# Side-chain choices in a minibinder against bacterial acylphosphatase

The binder covers a patch of bacterial acylphosphatase where loops present glycine, valine, tyrosine and alanine, bordered by arginine-rich surface on a helix and further loops. The binder is a 76-residue miniprotein that meets this patch with two helices and the loop between them. All structures and binding changes here come from computation on predicted interfaces, not from measurement.

Target sequence: MRDRAARRGLISGRVQGVYYRESTRQQAQRLGVTGWVRNLADGRVECHLEGSVEALTHMERWLWQGPTAAQVTGVVLEEVACEGLTDFQVRRKDA

Starting binder: SALIEDADVFLEDMEDIAKDPDPEAIRLARRHARKLIRRLRRSRSRRERRVGRYLRRRLRAFMREHGGPEDLDDDD

Modelled complex:
């Protein structure tokens, strides 16, 4: 009986310095998605998302949009094991 | 402390925004920072109140350098 799925992925484009991480947390909170998001040194954003399949589908659609200042050119997500996360965190680059 | 971790992330956000400032990103970050600073300054923790004062000074400097004239309103 598994109610939750998890996806881990990379977001490419003009996605750093545009408030993408905090906007992602806010959207995740609205959708009941838990996980984390962080900036990578190569300019991409990495995320881990946990939630219902419906919530994750809506979240992926939003990741392609981002906040207004973002210019998303790629979103690649893969299924992964749930980590049992209970909130959504914005993490530093070194996390 | 979760509030201190949020402050660290916000400082990182300011550095990233400063590399190629965008008015909407600045406006959103300022709004979030003001809420975070308020929570820190109202904390029972002396350390968190000190972080709040520091973050307020950093935000004011950031807004002077990157914000427009209307974005420089004082926040006591």
């Amino acid at each position: 009986m598994r109610d939750r799925a998890a996806r881990r992925g990379l977001i490419s484009g003009r996605v750093q310095g545009v408030y993408y991480r905090e906007s992602t947390r806010q959207q995740a909170q609205r959708l009941g998605v838990t996980g984390w998001v962080r900036n990578l040194a190569d300019g991409r954003v990495e995320c881990h998302l946990e939630g219902s399949v419906e919530a994750l589908t809506h979240m992926e659609r939003w990741l392609w949009q981002g906040p207004t200042a973002a210019q998303v050119t790629g979103v690649v997500l893969e299924e992964v094991a749930c980590e049992g996360l209970t909130d959504f965190q914005v993490r530093r680059k070194d996390a | 402390s979760a509030l201190i971790e949020d402050a660290d992330v916000f400082l990182e956000d300011m550095e990233d925004i400063a590399k190629d400032p965008d008015p909407e990103a600045i406006r959103l970050a300022r709004r979030h920072a003001r809420k975070l600073i308020r929570r820190l300054r109202r904390s029972r923790s002396r350390r968190e109140r000190r972080v709040g004062r520091y973050l307020r000074r950093r935000l004011r400097a950031f807004m002077r350098e990157h914000g427009g004239p209307e974005d420089l309103d004082d926040d006591d």

Mutations are always in the binder. Each mutant is made from, and compared with, the working design, meaning the best sequence so far.

## 1. p.Glu12Met

The predicted consequence of p.Glu12Met is weakened binding. Glu12, on the binder's first helix, forms a salt bridge with target Arg21, rests against Arg92 and Lys93, and hydrogen-bonds to the Lys93 backbone. Methionine lacks the carboxylate for those polar contacts, and the mutant cannot be reliably placed on the target. The starting sequence stays.

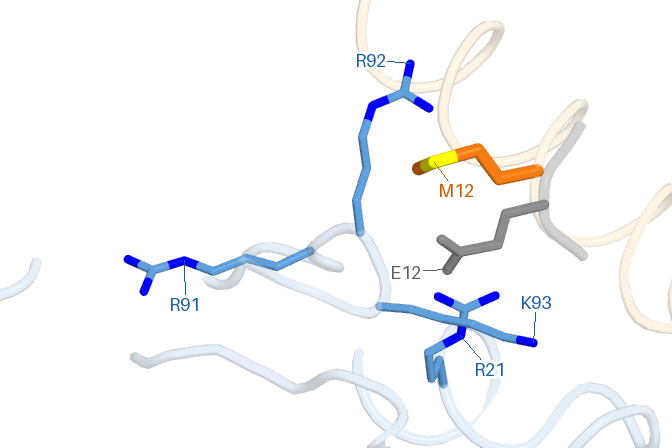
Close-up of p.Glu12Met, with the old side chain gray, the new one orange, and target Arg21, Arg91, Arg92 and Lys93 blue. Throughout, dashed lines are the polar contacts of just the one model drawn; the discussion ignores those that don't recur across predictions.

## 2. p.Ala29Met

Introducing p.Ala29Met is predicted to raise binding greatly. Both side chains touch target Tyr19 from the second helix, but the longer methionine may cover the ring better. Binder Asp13 and Ile17 now also reach Tyr19, although Asp16 loses its salt bridge to target Lys93. This becomes the working design.

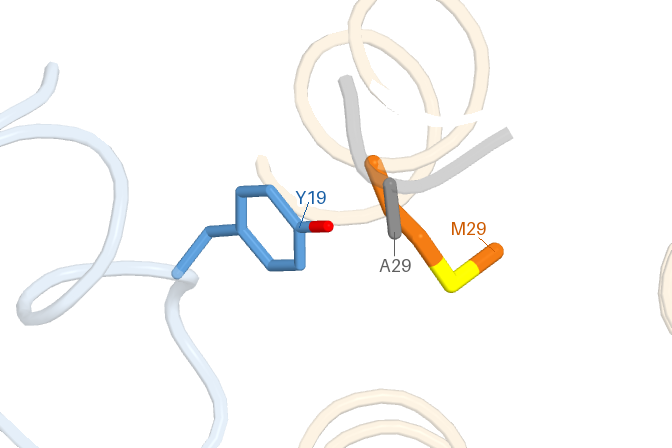
p.Ala29Met beside target Tyr19.

## 3. p.Asp8Glu + p.Asp20Asn

The computed verdict on p.Asp8Glu + p.Asp20Asn is roughly neutral for binding. On the first helix, the longer Glu8 gains a salt bridge to target Arg92. In the binder's loop, uncharged Asn20 gives up a salt bridge and a backbone hydrogen bond to target Arg14. Gain and loss may cancel, and neither mutation is kept.

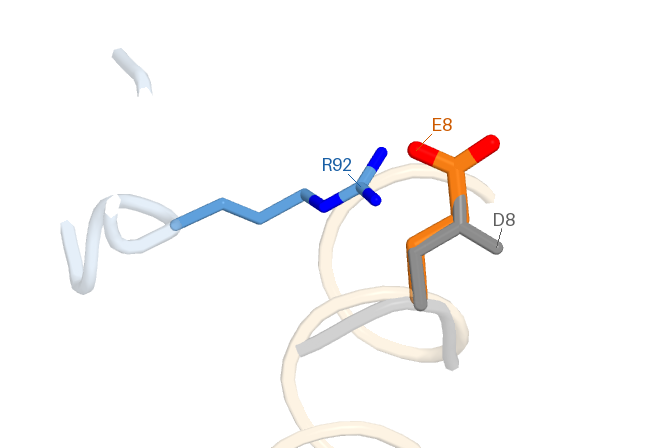
p.Asp8Glu beside target Arg92.

## 4. p.Ile17Gln + p.Met29Gln

With p.Ile17Gln + p.Met29Gln, the binder is expected to hold the target far more loosely. Gln17, on the first helix, gains a hydrogen bond to the target's Gly17 backbone but leaves Tyr19. Gln29 still touches that tyrosine, while binder Asp13 loses its packing there and His32 its hydrogen bond. Polar amides probably suit this patch poorly.

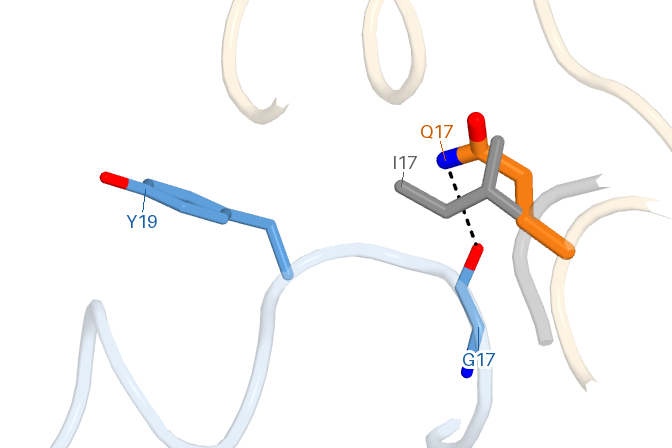
p.Ile17Gln with target Gly17 and Tyr19.

## 5. p.Ala25Leu

Introduced into the second helix, p.Ala25Leu compromises predicted affinity. Leucine keeps alanine's contact with target Val18 and adds Ala69, but binder Ile17 comes off target Gly17 and binder Leu28 off target Tyr19. The extra bulk seems to displace its neighbours.

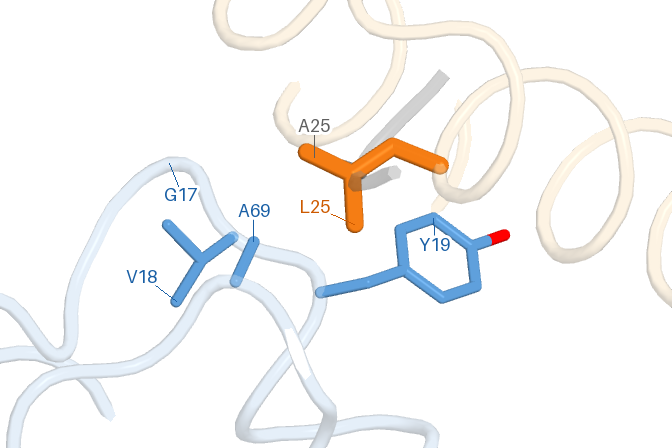
p.Ala25Leu among target Gly17, Val18, Tyr19 and Ala69.

## 6. p.Asp16Asn + p.Met29Leu

The modelled consequence of p.Asp16Asn + p.Met29Leu is greatly weakened binding. First-helix Asp16 hydrogen-bonds to target Asn39, whereas its replacement only grazes it. Leu29 still meets target Tyr19. The lost bond, lost charge or altered packing could each contribute.

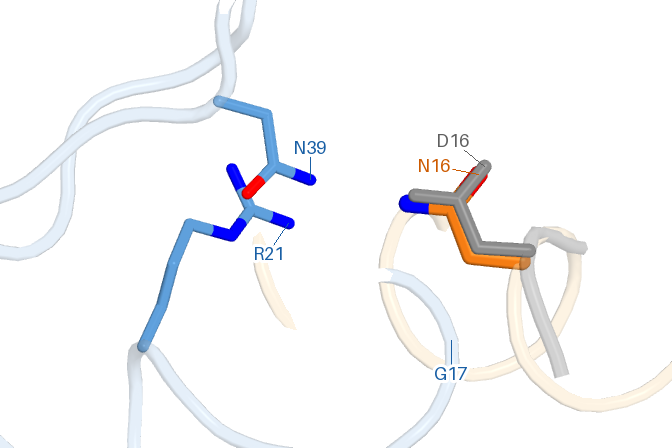
p.Asp16Asn near target Gly17, Arg21 and Asn39.

## 7. p.Asp13Glu + p.Met29Tyr

Introducing p.Asp13Glu + p.Met29Tyr is expected to lower binding. First-helix Glu13 keeps the salt bridge to target Arg21 and adds a hydrogen bond to the Tyr19 backbone, and binder Asp16 regains target Lys93. Tyr29 stays against target Tyr19, but binder Ile17 leaves it. These mostly favorable contacts do not readily explain the decline.

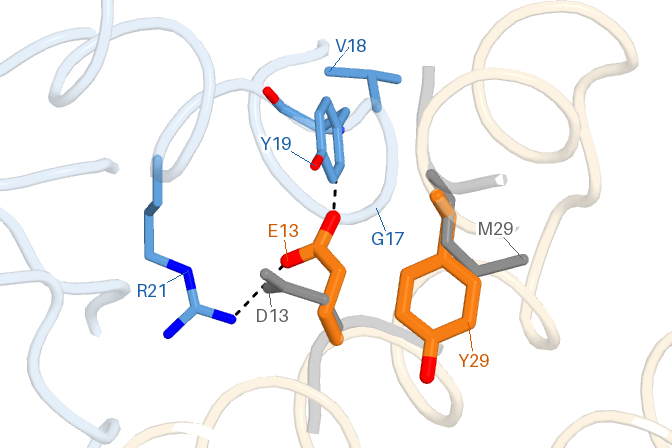
p.Asp13Glu + p.Met29Tyr with target Gly17, Val18, Tyr19 and Arg21.

## 8. p.Asp22Tyr

For p.Asp22Tyr, the predicted verdict is essentially neutral. Asp22, in the binder's loop, only brushes the target. Tyrosine lies against target Arg14, Val18 and Ala69 and hydrogen-bonds to Arg14, but binder Asp20 loses its salt bridge to that arginine. This apparent trade is not kept.

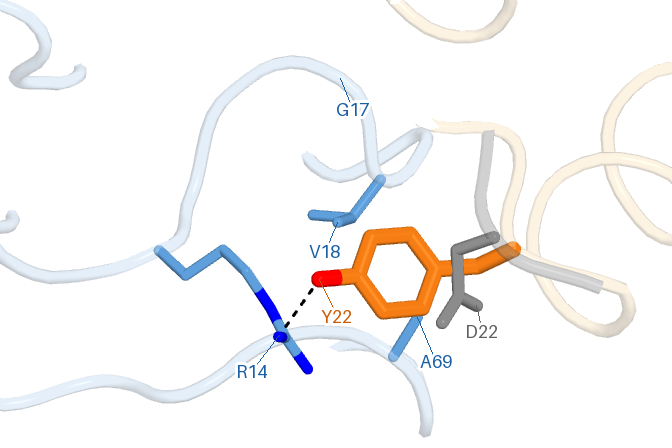
p.Asp22Tyr among target Arg14, Gly17, Val18 and Ala69.

## 9. p.Asp6Glu + p.Glu12Asp

Carrying p.Asp6Glu + p.Glu12Asp, the binder is predicted to bind far more loosely. First-helix position 6 loses its salt bridge to target Arg25. The shorter Asp12 still pairs with target Arg21 but misses Arg92 and the Lys93 backbone. Both mutations preserve charge, which points to side-chain length.

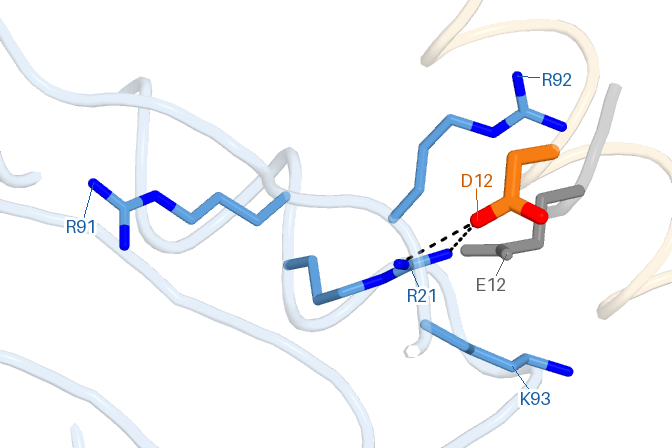
p.Glu12Asp with target Arg21, Arg91, Arg92 and Lys93.

## 10. p.Glu12Met

In the Met29 background, the computed consequence of p.Glu12Met is greatly weakened binding. The glutamate that links target Arg21, Arg92 and Lys93 is gone, and again no dependable complex emerges. Better packing elsewhere apparently cannot compensate.

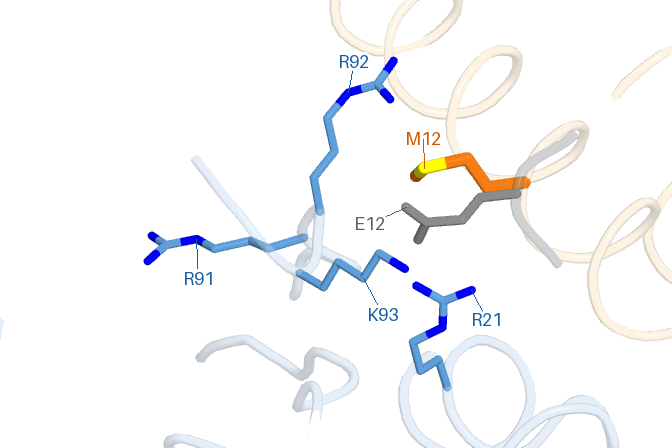
p.Glu12Met near target Arg21, Arg91, Arg92 and Lys93.

## 11. p.Phe10Val + p.Asp22Pro

Introducing p.Phe10Val + p.Asp22Pro is predicted to raise binding. First-helix position 10 only skims target Tyr19 before and after, and binder Ile17 loses contact with that ring. Pro22 settles against target Ala69, which aspartate hardly reached. Proline may also stiffen the loop, though either mutation could supply the gain. Both enter the working design.

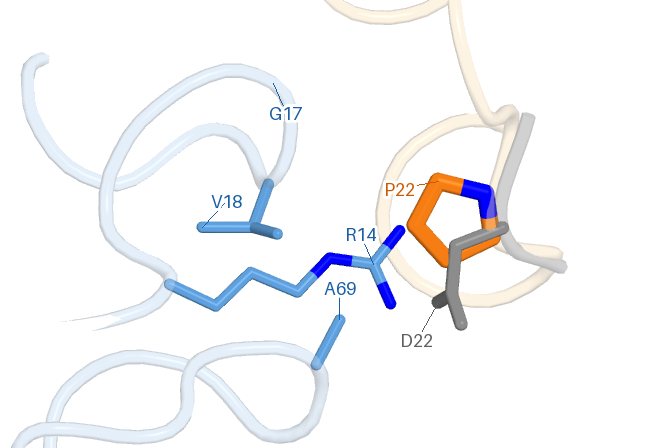
p.Asp22Pro with target Arg14, Gly17, Val18 and Ala69.

## 12. p.Ile17Met + p.His32Tyr

The modelled verdict on p.Ile17Met + p.His32Tyr is destabilizing for binding. His32, on the second helix, contacts target Tyr19 and Glu22 and hydrogen-bonds to the former. Tyr32 keeps Glu22 but leaves Tyr19, bonding to target Arg25 instead. Binder Asp13 also leaves Tyr19, and Glu24 loses target Thr68. Several gains, including Met17 reaching Tyr19, seem insufficient.

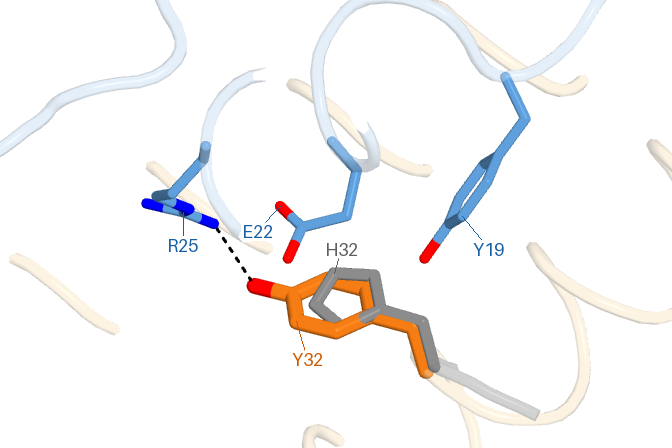
p.His32Tyr beside target Tyr19, Glu22 and Arg25.

## 13. p.Asp6Gln + p.Pro22Asn

With p.Asp6Gln + p.Pro22Asn, the predicted hold on the target is far looser. Neutral Gln6 cannot form the salt bridge to target Arg25, and Asn22 scarcely reaches target Ala69, where proline rested. Binder Asp16 regains its pairing with target Lys93, but binder Lys19 also approaches that lysine and may repel it.

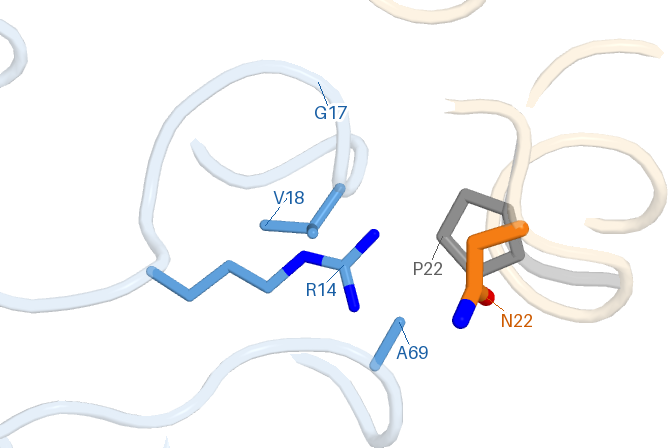
p.Pro22Asn near target Arg14, Gly17, Val18 and Ala69.

## 14. p.Met29Val + p.His32Trp

Introduced together, p.Met29Val + p.His32Trp improve predicted affinity. Trp32 gives up histidine's hydrogen bond but retains packing against target Tyr19 and Glu22 and extends to Val90. Val29 stays on Tyr19, and its smaller size may make room for the indole. Binder Leu28 gains a backbone hydrogen bond to Tyr19 as Asp13 leaves the ring, while binder Val9 and Glu12 add packing with target Arg91 and Lys93, respectively. Both mutations join the working design.

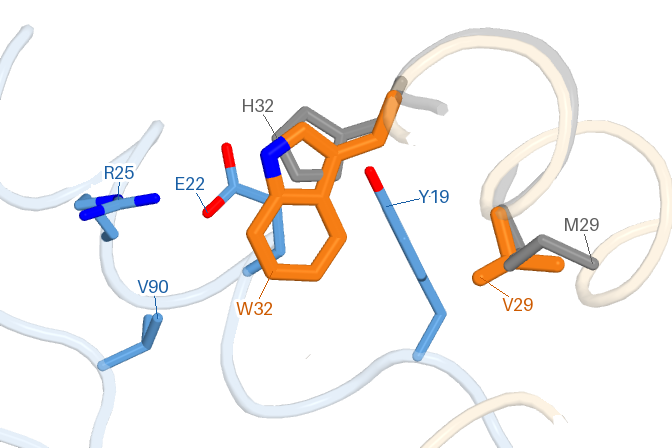
p.Met29Val + p.His32Trp with target Tyr19, Glu22, Arg25 and Val90.

## 15. p.Asp8Glu + p.Ile17His

The expected consequence of p.Asp8Glu + p.Ile17His is greatly weakened binding. Glu8 again pairs with target Arg92, but His17 loses isoleucine's close fit against target Gly17. Despite other new contacts, binder Val9 leaves target Arg91 and Arg92, and Asp20 loses its salt bridge to target Arg14. Histidine is the likelier cause, since Glu8 is tolerated in mutant 3, but neither is tested alone.

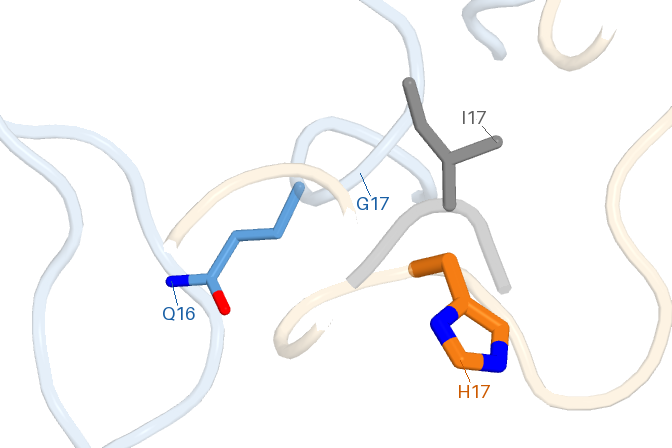
p.Ile17His beside target Gln16 and Gly17.

## 16. p.Glu12Asp + p.Asp13Tyr

Introducing p.Glu12Asp + p.Asp13Tyr is computed to lower binding sharply. Both original acids pair with target Arg21; one is now shortened and the other replaced by a neutral ring. Disrupted pairing is plausible, but the modelled complex is too uncertain to show new contacts.

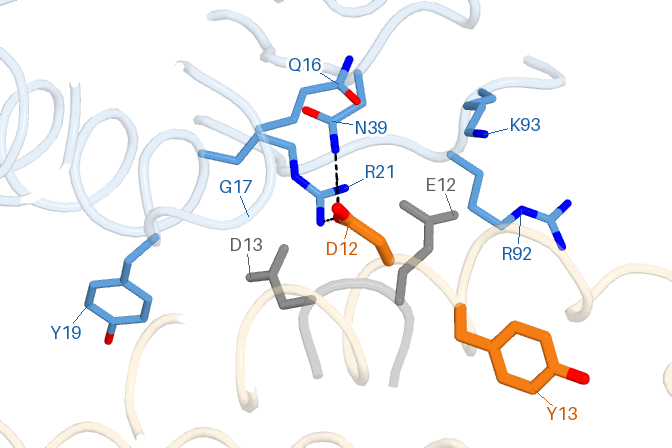
p.Glu12Asp + p.Asp13Tyr amid target residues including Tyr19, Arg21, Arg92 and Lys93.

## 17. p.Asp8Tyr + p.Glu12Asp

The predicted verdict on p.Asp8Tyr + p.Glu12Asp is strongly destabilizing for binding. Both original residues lie against target Arg92, and the mutant has no trustworthy placement. Lost reach at position 12 would fit mutants 9 and 16, though Tyr8 may contribute. The working design is unchanged.

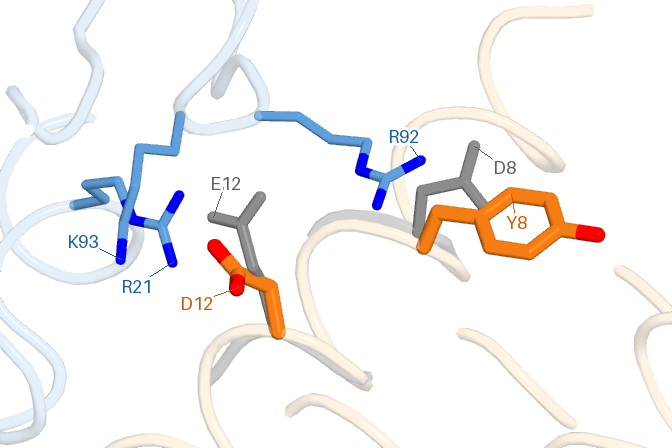
p.Asp8Tyr + p.Glu12Asp with target Arg21, Arg92 and Lys93.

## What this target wants from a binder

The best design is mutant 14, predicted to bind far better than the start. It differs from the start by p.Phe10Val + p.Asp22Pro + p.Ala29Val + p.His32Trp, and its interface is modelled with confidence.

Final binder: SALIEDADVVLEDMEDIAKDPPPEAIRLVRRWARKLIRRLRRSRSRRERRVGRYLRRRLRAFMREHGGPEDLDDDD

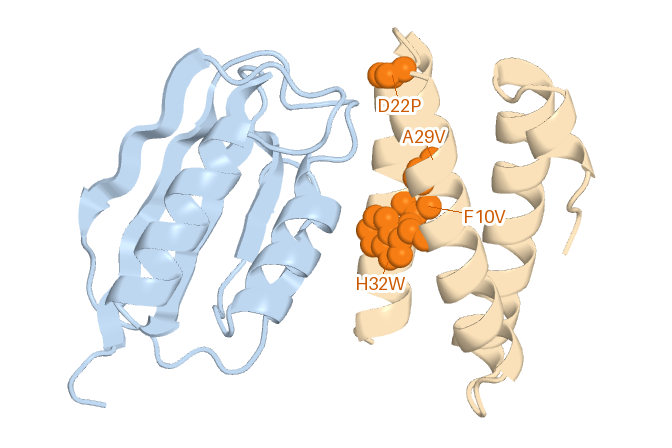
The final complex, with the target pale blue, the binder pale orange and side chains that differ from the start as orange spheres.

The predictions favor acids of suitable length facing the target's arginines: binder Asp6 at Arg25, Glu12 and Asp13 at Arg21, and Asp20 at Arg14. The evidence is strongest for Glu12, which also reaches the target's Lys93 backbone.

Against the uncharged loop residues, they favor fitted nonpolar side chains: binder Ile17 on target Gly17, Pro22 on Ala69, a small Ala25 on Val18, and Leu28, Val29 and Trp32 around Tyr19. Binder Trp32 and Val9 also cover target Val90.

They disfavor shortening or neutralizing binder Glu12, replacing Asp6, putting polar residues at position 17 and enlarging Ala25, although several of these lessons rest on paired mutations. An added contact often brings no predicted benefit when an existing one is lost along with it.